Substitutions in a helical minibinder against RNA polymerase subunit sigma-24

The binder covered a largely helical surface on the C-terminal part of sigma-24, a bacterial RNA polymerase subunit from the Bacteroidota/Chlorobiota group. This surface mixes hydrophobic side chains with arginine, lysine and glutamine. All structures and binding changes described here were computed, and none was measured.

Target sequence: MHFASDEDLLTRIRSGSDQAFTELYNKYRRRLLAYCYRLLQDPIAAEDVVQIAFQRAFESLSSLDKPELFFYWLFSIARNEVYGRIRKTRRNGTPISIEEEDIWADETPHDQVVRKETSEIVQLLLNQLKVEYREVLVLRQYDKLSYAEIAAITGDTVSSVESRLFKARKALAKKLAPYFV

Starting binder sequence: SYEEELEELFEFLVELALRYLERIANNPELRAEIVREARNELREFLEERLAASPEVREEFERLAEEGRRERRR

The predicted pose of the binder on its target:
């Protein structure tokens, strides 16, 4: 799908364009949802976070100095909500449930079945990692972000991101290596 | 350096694995062929890019052994 530039869309959104809002939402919704799902492992919670993140981003749009940073800023808002939910789940001792996936069965069965099978295999491996390791791998390997771009999303230094990626990759390599030796 | 080569190996292995797992999911009847291709690609990487780094290869083999042990029944 071809989209207008973020600068063009954001300018029109600030002038009240519902069409530009919808276009910007559609431009980033799938990537943001995939990121949230890979971290939360709960499709209902992931959809909620996506909606909250876009709402907060547009309510605080004046805080964004440069339109080319919208993607990283949007992801940082979503990230904060994701981690808040993970912290609440851990403190309450209640695991995040996936039994509610029946709610999804009617909307996108064909796409979800194929992607679920691939996603389930990859997700099982990622689930064995700390969420902080899982996050940097998702951002690096699926979204192809540089260390500096990841640091912009996570609020860490570039050096901290680099160290975390090394540790995350080593942890995943240990789980994968038996299948290749 | 040793650390840089380990990082290169781990990055390559992760990227390789994610790519080939997707192919297996989309073509399950070709799993054996796809696994053989992945192993061959890893072998070529180890031989061509890390040939002077036997300690990196030894670390990889040690990680595989550790991973097997952590997989209990």
């Amino acid at each position: 799908m071809h989209f207008a530039s973020d600068e063009d869309l954001l300018t029109r959104i600030r002038s009240g364009s519902d069409q530009a809002f919808t276009e910007l939402y559609n431009k980033y919704r799938r990537r943001l949802l995939a990121y949230c799902y890979r971290l939360l492992q709960d499709p209902i919670a992931a959809e909620d976070v996506v909606q909250i993140a876009f709402q907060r981003a547009f309510e605080s749009l004046s805080s964004l100095d440069k339109p080319e940073l919208f993607f990283y800023w949007l992801f940082s808002i979503a990230r904060n909500e994701v981690y808040g939910r993970i912290r609440k789940t851990r403190r309450n001792g209640t695991p995040i449930s996936i039994e509610e996936e029946d709610i999804w069965a009617d909307e996108t069965p064909h796409d979800q079945v194929v992607r679920k099978e691939t996603s389930e295999i990859v997700q099982l491996l990622l689930n064995q990692l700390k969420v902080e390791y899982r996050e940097v791998l998702v951002l690096r390997q699926y979204d192809k972000l540089s260390y500096a771009e990841i640091a912009a999303i996570t609020g860490d230094t570039v050096s901290s991101v680099e160290s975390r990626l090394f540790k995350a990759r080593k942890a995943l390599a240990k789980k994968l290596a038996p299948y290749f030796v | 350096s040793y650390e840089e080569e380990l990082e290169e190996l781990f990055e390559f292995l992760v990227e390789l694995a994610l790519r080939y797992l997707e192919r297996i999911a989309n073509n399950p009847e070709l799993r054996a062929e796809i696994v053989r291709e992945a192993r061959n690609e890893l072998r070529e990487f180890l031989e061509e890019r890390l040939a002077a780094s036997p300690e990196v290869r030894e670390e990889f083999e040690r990680l595989a052994e550790e991973g097997r042990r952590e997989r209990r029944r």

The binder had 73 residues in three helices; below, residues numbered 100 or higher belong to the target and all others to the binder. Helix 1 ran across the target from Phe166 and Arg169 to Ile121, helix 2 touched Phe180, and helix 3 lay along the stretch from Lys170 to Val181. Each variant was made from, and compared with, the current lead, initially the starting design.

The first variant combined L21R, N26L and E66P. Leu21 had rested on the target's Ile121 and Leu125, Asn26 had grazed Thr118, and Glu66 had lain against Lys174. The variant was predicted to bind far more weakly, and no reliable complex emerged. A charge on a hydrophobic patch and a proline within a helix are both plausible causes.

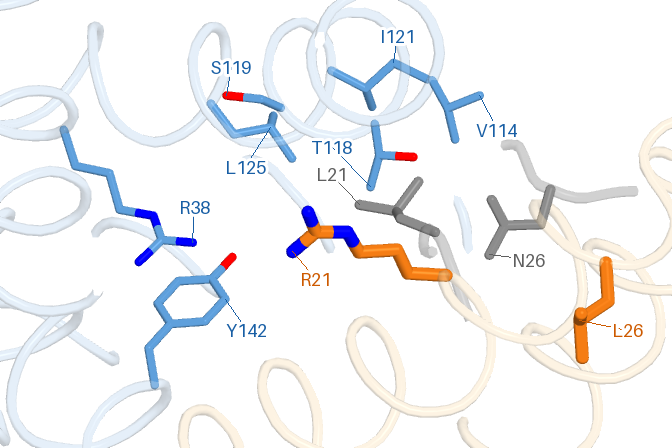
L21R and N26L laid onto the earlier pose near target Thr118, Ile121 and Leu125, with old side chains gray, new ones orange and target residues blue. Only one of the repeated predictions is pictured each time, with dashes for its possible hydrogen bonds; the text follows the consensus of the predictions, so the two can differ.

L63I, A64Q and R71Q all fell in helix 3. Leu63 had touched Lys170 and Lys174, Ala64 had touched Ala177 and Val181, and Arg71 had met Tyr179 while hydrogen bonding to the Lys175 backbone. Computed binding went down. In a shifted pose, Ile63 kept only Lys174, Gln64 kept only Ala177, and Gln71 moved to Pro178. Helix 3 probably gripped less well, though no single substitution could be blamed.

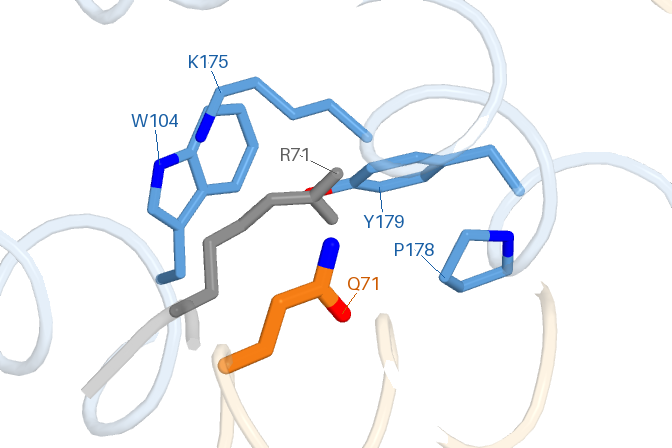
R71Q near target Lys175, Pro178 and Tyr179, with the old binder laid onto the new pose.

A17G removed a methyl group from helix 1, where Ala17 had sat against the target's Leu176. This was predicted to strengthen binding greatly, and the variant became the current lead. Gly17 only brushed Leu176 and Phe180, but the binder shifted, and Tyr20 gained a contact with Phe180 as Leu42 lost one. Glycine usually destabilizes a helix, so the gain suggests that removing the methyl let the helix settle more favorably on the target.

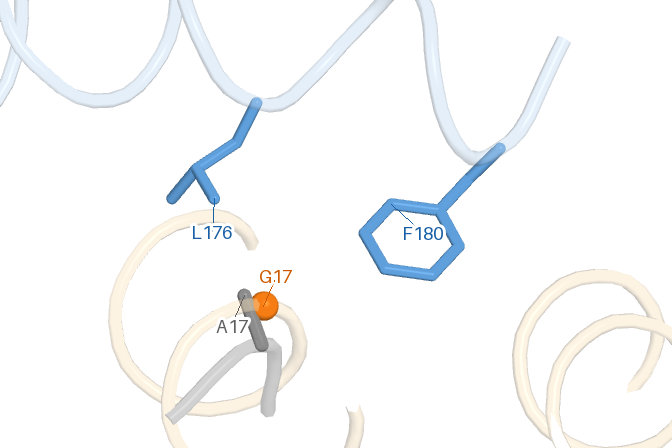
A17G beside target Leu176 and Phe180.

E11F, L21V and E22D came next. Glu11 had formed a salt bridge with Arg169, Leu21 now touched Ile121 and Leu176, and Glu22 had skimmed Glu117 and Ser119. The variant was predicted to bind much worse. Phe11 lay against Arg169 without pairing with its charge, and the shorter Val21 reached only Ile121. Those losses apparently outweighed new hydrogen bonds from Asp22 to Ser119 and from Glu15 to Gln141.

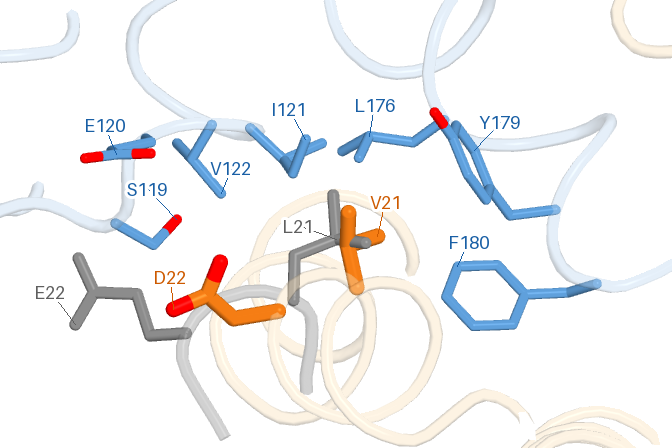
L21V and E22D near target Ser119, Ile121 and Leu176.

Another variant carried E7K, F10A and R39Y. Glu7 had touched Phe166, Phe10 had spanned Phe166, Arg169 and Lys170, and Arg39 had rested on Phe180 while hydrogen bonding to the Val181 backbone. Computed binding fell sharply. Lys7 still met Phe166, but Ala10 retained only Arg169 and Tyr39 hardly reached Phe180. Uncovering the patch beneath Phe10 was probably costly, as perhaps was adding a lysine near a basic surface.

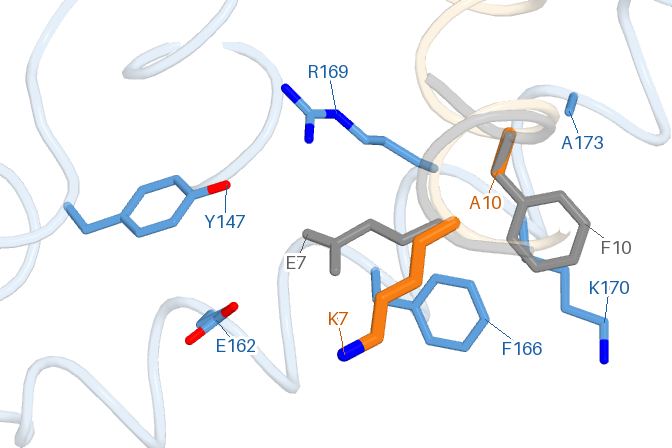
F10A and E7K near target Phe166, Arg169 and Lys170.

L18F was tried alone, at a position where leucine had contacted Val122, Gln141 and Tyr142. Predicted binding was about the same, and the current lead stayed. Phe18 met the same three residues, while Glu15 gained a hydrogen bond to Gln141 and Leu16 reached Phe180. The site seemed to accept either hydrophobic side chain, and extra contacts did not guarantee a gain.

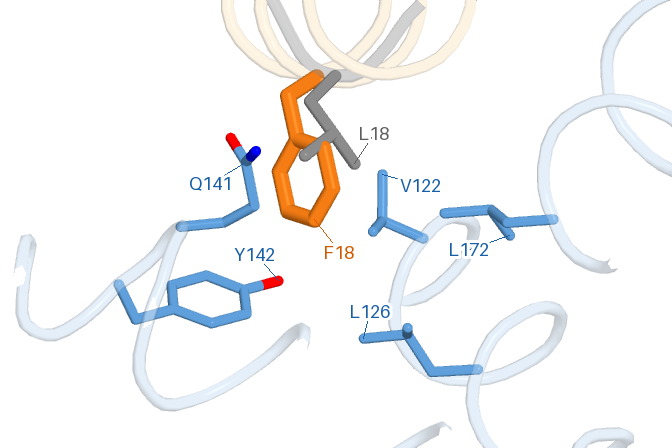
L18F among target Val122, Gln141 and Tyr142, with the old binder laid onto the new pose.

E3Q, F60L and E66Y changed residues that had, respectively, grazed Phe166, rested on Val181 and lain against Lys174. Computed binding hardly moved. Gln3 and Tyr66 kept the old contacts, Leu60 drew back from Val181, and Glu70 lost its salt bridge with Lys174. These peripheral contacts probably contributed little, unless opposing effects cancelled.

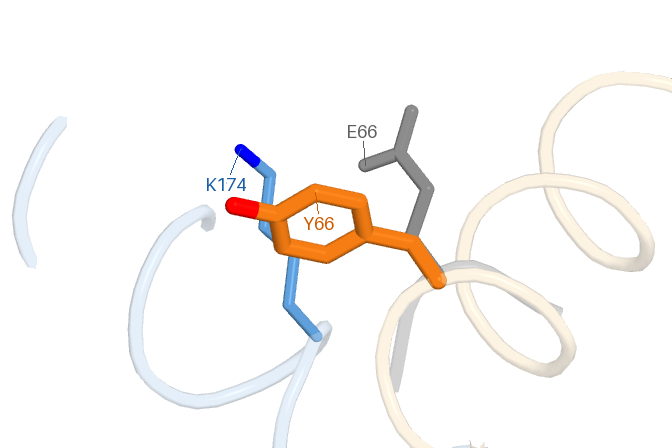
E66Y beside target Lys174, with the old binder laid onto the new pose.

V14M, R31L and A38V were then combined. Val14 had sat among Gln141, Arg169 and Leu172, Arg31 had no lasting target contact, and Ala38 had faced Phe180. The variant was predicted to bind far worse and gave no trustworthy pose. Larger side chains at positions 14 and 38 may have crowded the interface, but without a dependable structure that remained a guess.

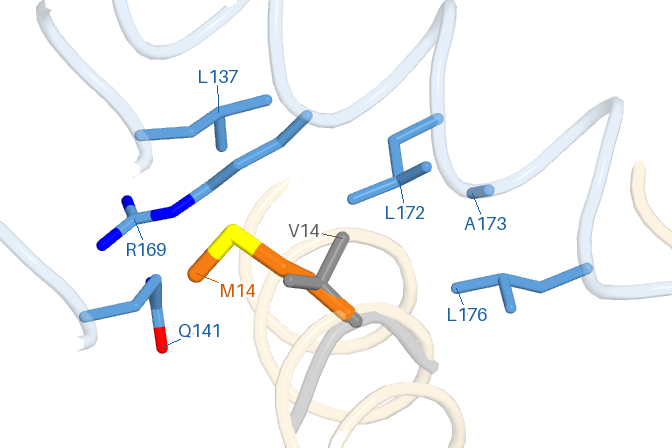
V14M laid onto the earlier pose near target Gln141, Arg169 and Leu172.

L13I, L18F and L21F replaced three leucines of helix 1. Leu13 had touched Ala173, Leu18 had met Val122, Gln141 and Tyr142, and Leu21 had bridged Ile121 and Leu176. This variant was predicted to bind more tightly and became the current lead. Ile13 added Leu176, Phe18 kept the same partners, and Phe21 spread across Ile121, Val122, Leu176, Tyr179 and Phe180. Glu15 again bonded to Gln141. Because L18F alone had been neutral, the gain probably involved the other two substitutions, most plausibly the ring at position 21 filling a broad hydrophobic site.

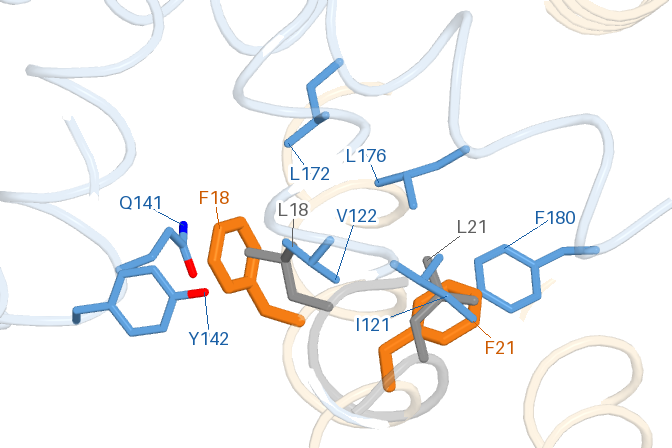
L21F and L18F near target Ile121, Val122, Tyr142, Leu176 and Phe180.

In the variant with E11V, F60Q and R68S, the replaced residues were the salt-bridge partner of Arg169, a phenylalanine on Val181, and an arginine that brushed Pro178 and Val181. The set was predicted to weaken binding greatly. Val11 touched Arg169 but offered no charge, and Gln60 and Ser68 made only glancing contacts. Since the old contact at position 68 was faint and the one at 60 had seemed expendable, the lost salt bridge was the main suspect.

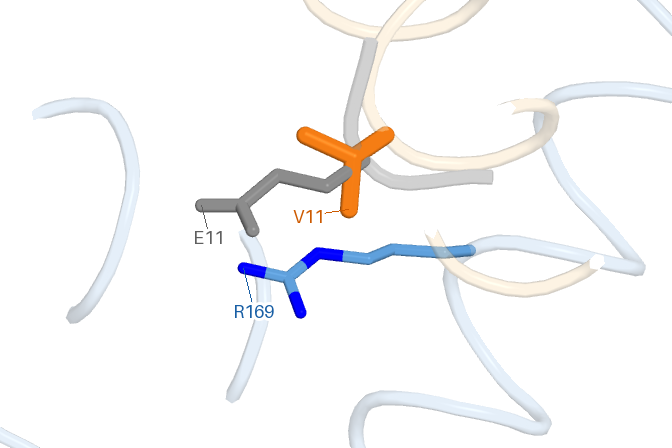
E11V beside target Arg169.

E11N, E15R and R31K followed. Glu11 had paired with Arg169, Glu15 had hydrogen bonded to Gln141, and Arg31 had made no regular target contact. Computed binding went down steeply. The pose moved, Asn11 only skimmed Gln141, and neither Arg15 nor Lys31 held on to the target. Glu7 took over the pairing with Arg169, evidently without making up the loss. Removing two acids and adding a base probably suited this positively charged region poorly.

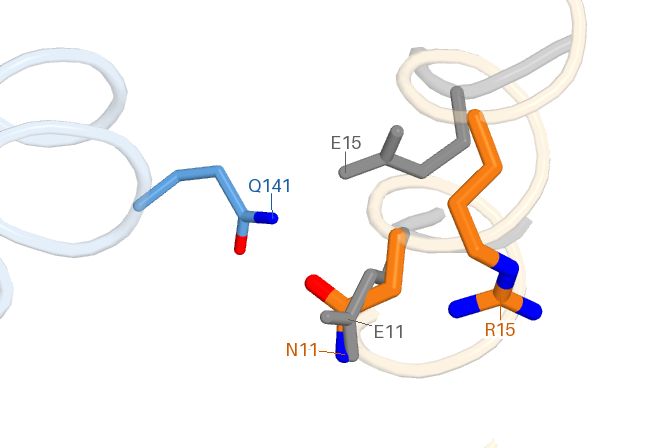
E11N and E15R near target Gln141, with the old binder laid onto the new pose.

F10M, E15G and L63P altered helices 1 and 3. Phe10 had covered Phe166, Arg169, Lys170 and Ala173, Glu15 had bonded to Gln141, and Leu63 had touched Ala173 and Lys174. The variant was predicted to bind much more weakly. Met10 kept all those partners, but Gly15 lost Gln141, Pro63 scarcely reached Lys174, and Glu66 and Glu70 both let go of that lysine. Proline cannot donate a backbone hydrogen bond and likely distorted helix 3, while the glycine may have loosened helix 1.

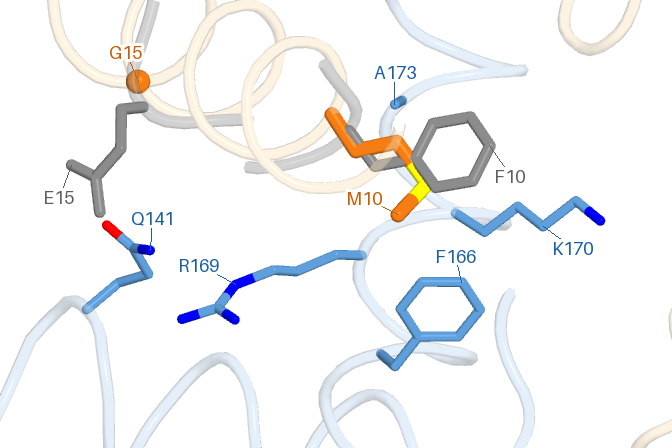
F10M and E15G near target Gln141, Phe166, Arg169 and Lys170.

E7A, Y20M and F60Y were tested together. Glu7 had lain on Phe166, Tyr20 no longer had a consistent target contact, and Phe60 had rested on Val181. Computed binding went up, and the variant became the current lead. Ala7 still touched Phe166, Met20 reached Phe180, and Tyr60 lightly met Ala177; Leu63 also gained Lys170. A flexible methionine settling on an aromatic ring is a reasonable explanation, although it was not tested alone.

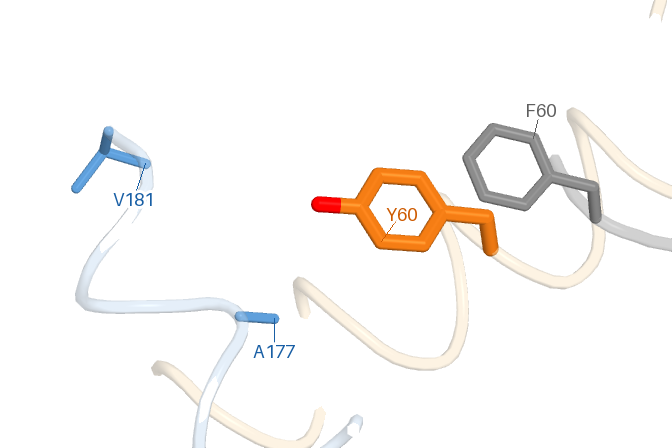
F60Y near target Ala177 and Val181.

The next variant held L6Q, F10L and E59D. Leu6 had touched Phe166, Phe10 had covered Phe166, Arg169 and Lys170, and Glu59 had formed a salt bridge with Lys170. Predicted binding was essentially unchanged. Gln6 stayed on Phe166, Leu10 kept Phe166 and Lys170, and the shorter Asp59 lost the salt bridge. Leucine seemed large enough for position 10, and that charge pair appeared dispensable.

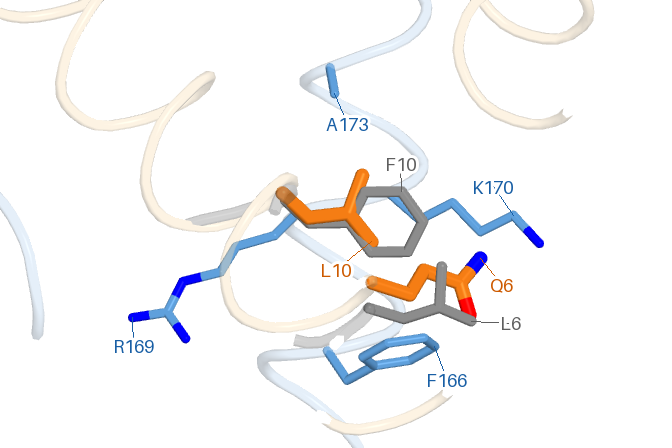
F10L and L6Q near target Phe166, Arg169 and Lys170.

I13L, A38Y and L63Y were then introduced. Ile13 had contacted Ala173 and Leu176, Ala38 had faced Phe180, and Leu63 had lain across Lys170, Ala173 and Lys174. The variant was predicted to bind worse. Leu13 exchanged Leu176 for Phe180, Tyr38 only grazed Phe180, and Tyr63 kept just Lys174. Both tyrosines made less contact than the smaller residues they replaced, suggesting that they fitted poorly.

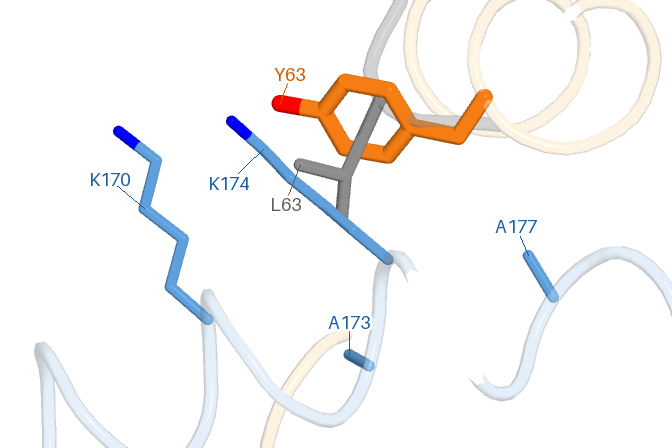
L63Y near target Lys170, Ala173 and Lys174.

F10L returned alongside Y60F and R71L. Phe10 had covered Phe166, Arg169 and Lys170, and Tyr60 had brushed Ala177. Arg71 had paired with Glu100, touched Pro178 and hydrogen bonded to Tyr179. Computed binding stayed about level. Leu10 behaved as before, Phe60 settled on Ala177, and Leu71 kept only Pro178. The polar contacts of Arg71 may have been worth little, or may have been offset by new ones from Arg39 to the Tyr179 backbone and from Glu70 to Lys175.

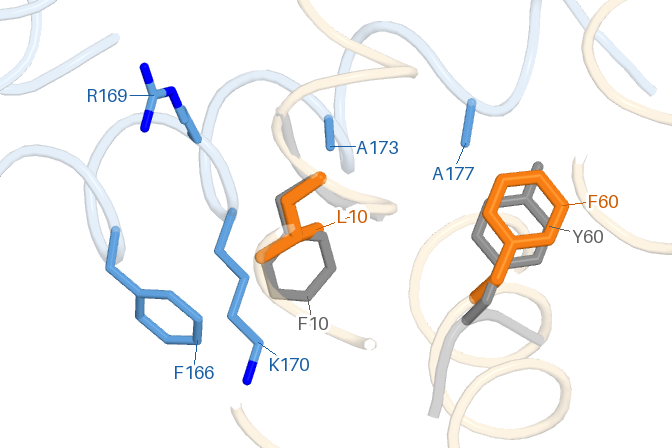
F10L and Y60F near target Phe166, Lys170 and Ala177.

E11Q, F18R and R71N changed the partner of Arg169, the ring against Val122, Gln141 and Tyr142, and the arginine that met Glu100, Pro178 and Tyr179. The combination was predicted to weaken binding severely. The binder shifted: Gln11 bonded to Gln141 instead, Arg18 found no stable partner, Asn71 scarcely met Pro178, and Phe10 left Phe166 and Arg169. Losing the salt bridge while placing a charge at a hydrophobic site probably dislodged helix 1.

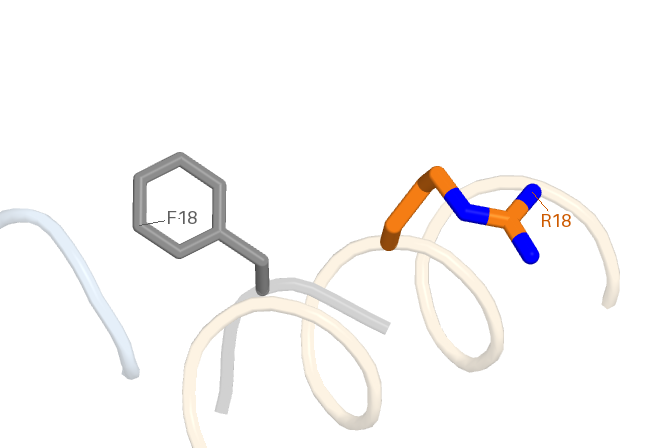
F18R with the old binder laid onto the new pose, where no target residue is close enough to be drawn.

The best design overall carried E7A, L13I, A17G, L18F, Y20M, L21F and F60Y. It was predicted to bind far more tightly than the starting design, with a confidently modelled interface.

Final binder sequence: SYEEELAELFEFIVELGFRMFERIANNPELRAEIVREARNELREFLEERLAASPEVREEYERLAEEGRRERRR

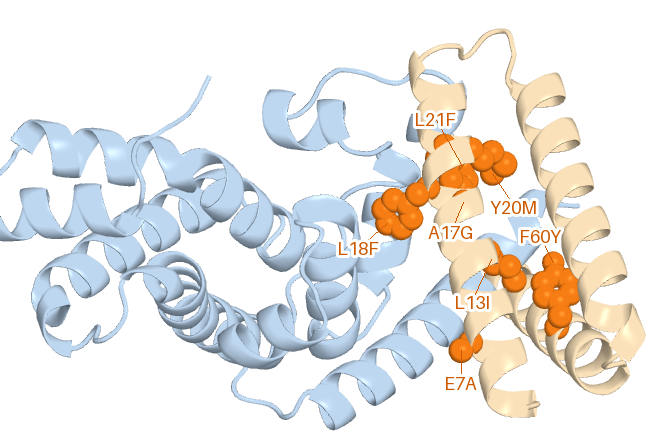
The whole final complex, with the target pale blue, the binder pale orange and side chains that differ from the start as orange spheres.

On this target, the predictions favored an interface carried mainly by helix 1. Glycine at binder position 17, opposite Leu176, was the only gain isolated to one substitution. Around it, they favored phenylalanine at 21 against Ile121, Val122, Leu176 and Tyr179, leucine or phenylalanine at 18 beside Tyr142, and phenylalanine or leucine at 10 over Phe166. Isoleucine at 13 and methionine at 20 were part of improved combinations. Glutamate at 11, paired with Arg169, looked important: every variant lacking it was predicted to bind far worse, though each carried other substitutions too.

With the same caveat, the predictions favored keeping Val14, Glu15, Ala38 and Leu63, and avoiding arginine at 18 or 21, alanine at 10, larger side chains at 14 or 38, and proline in helix 3. Positions 3, 6, 59, 60, 66 and 71 each tolerated at least one replacement, so the edges of the interface appeared more forgiving than its hydrophobic center and the charge pair at Arg169.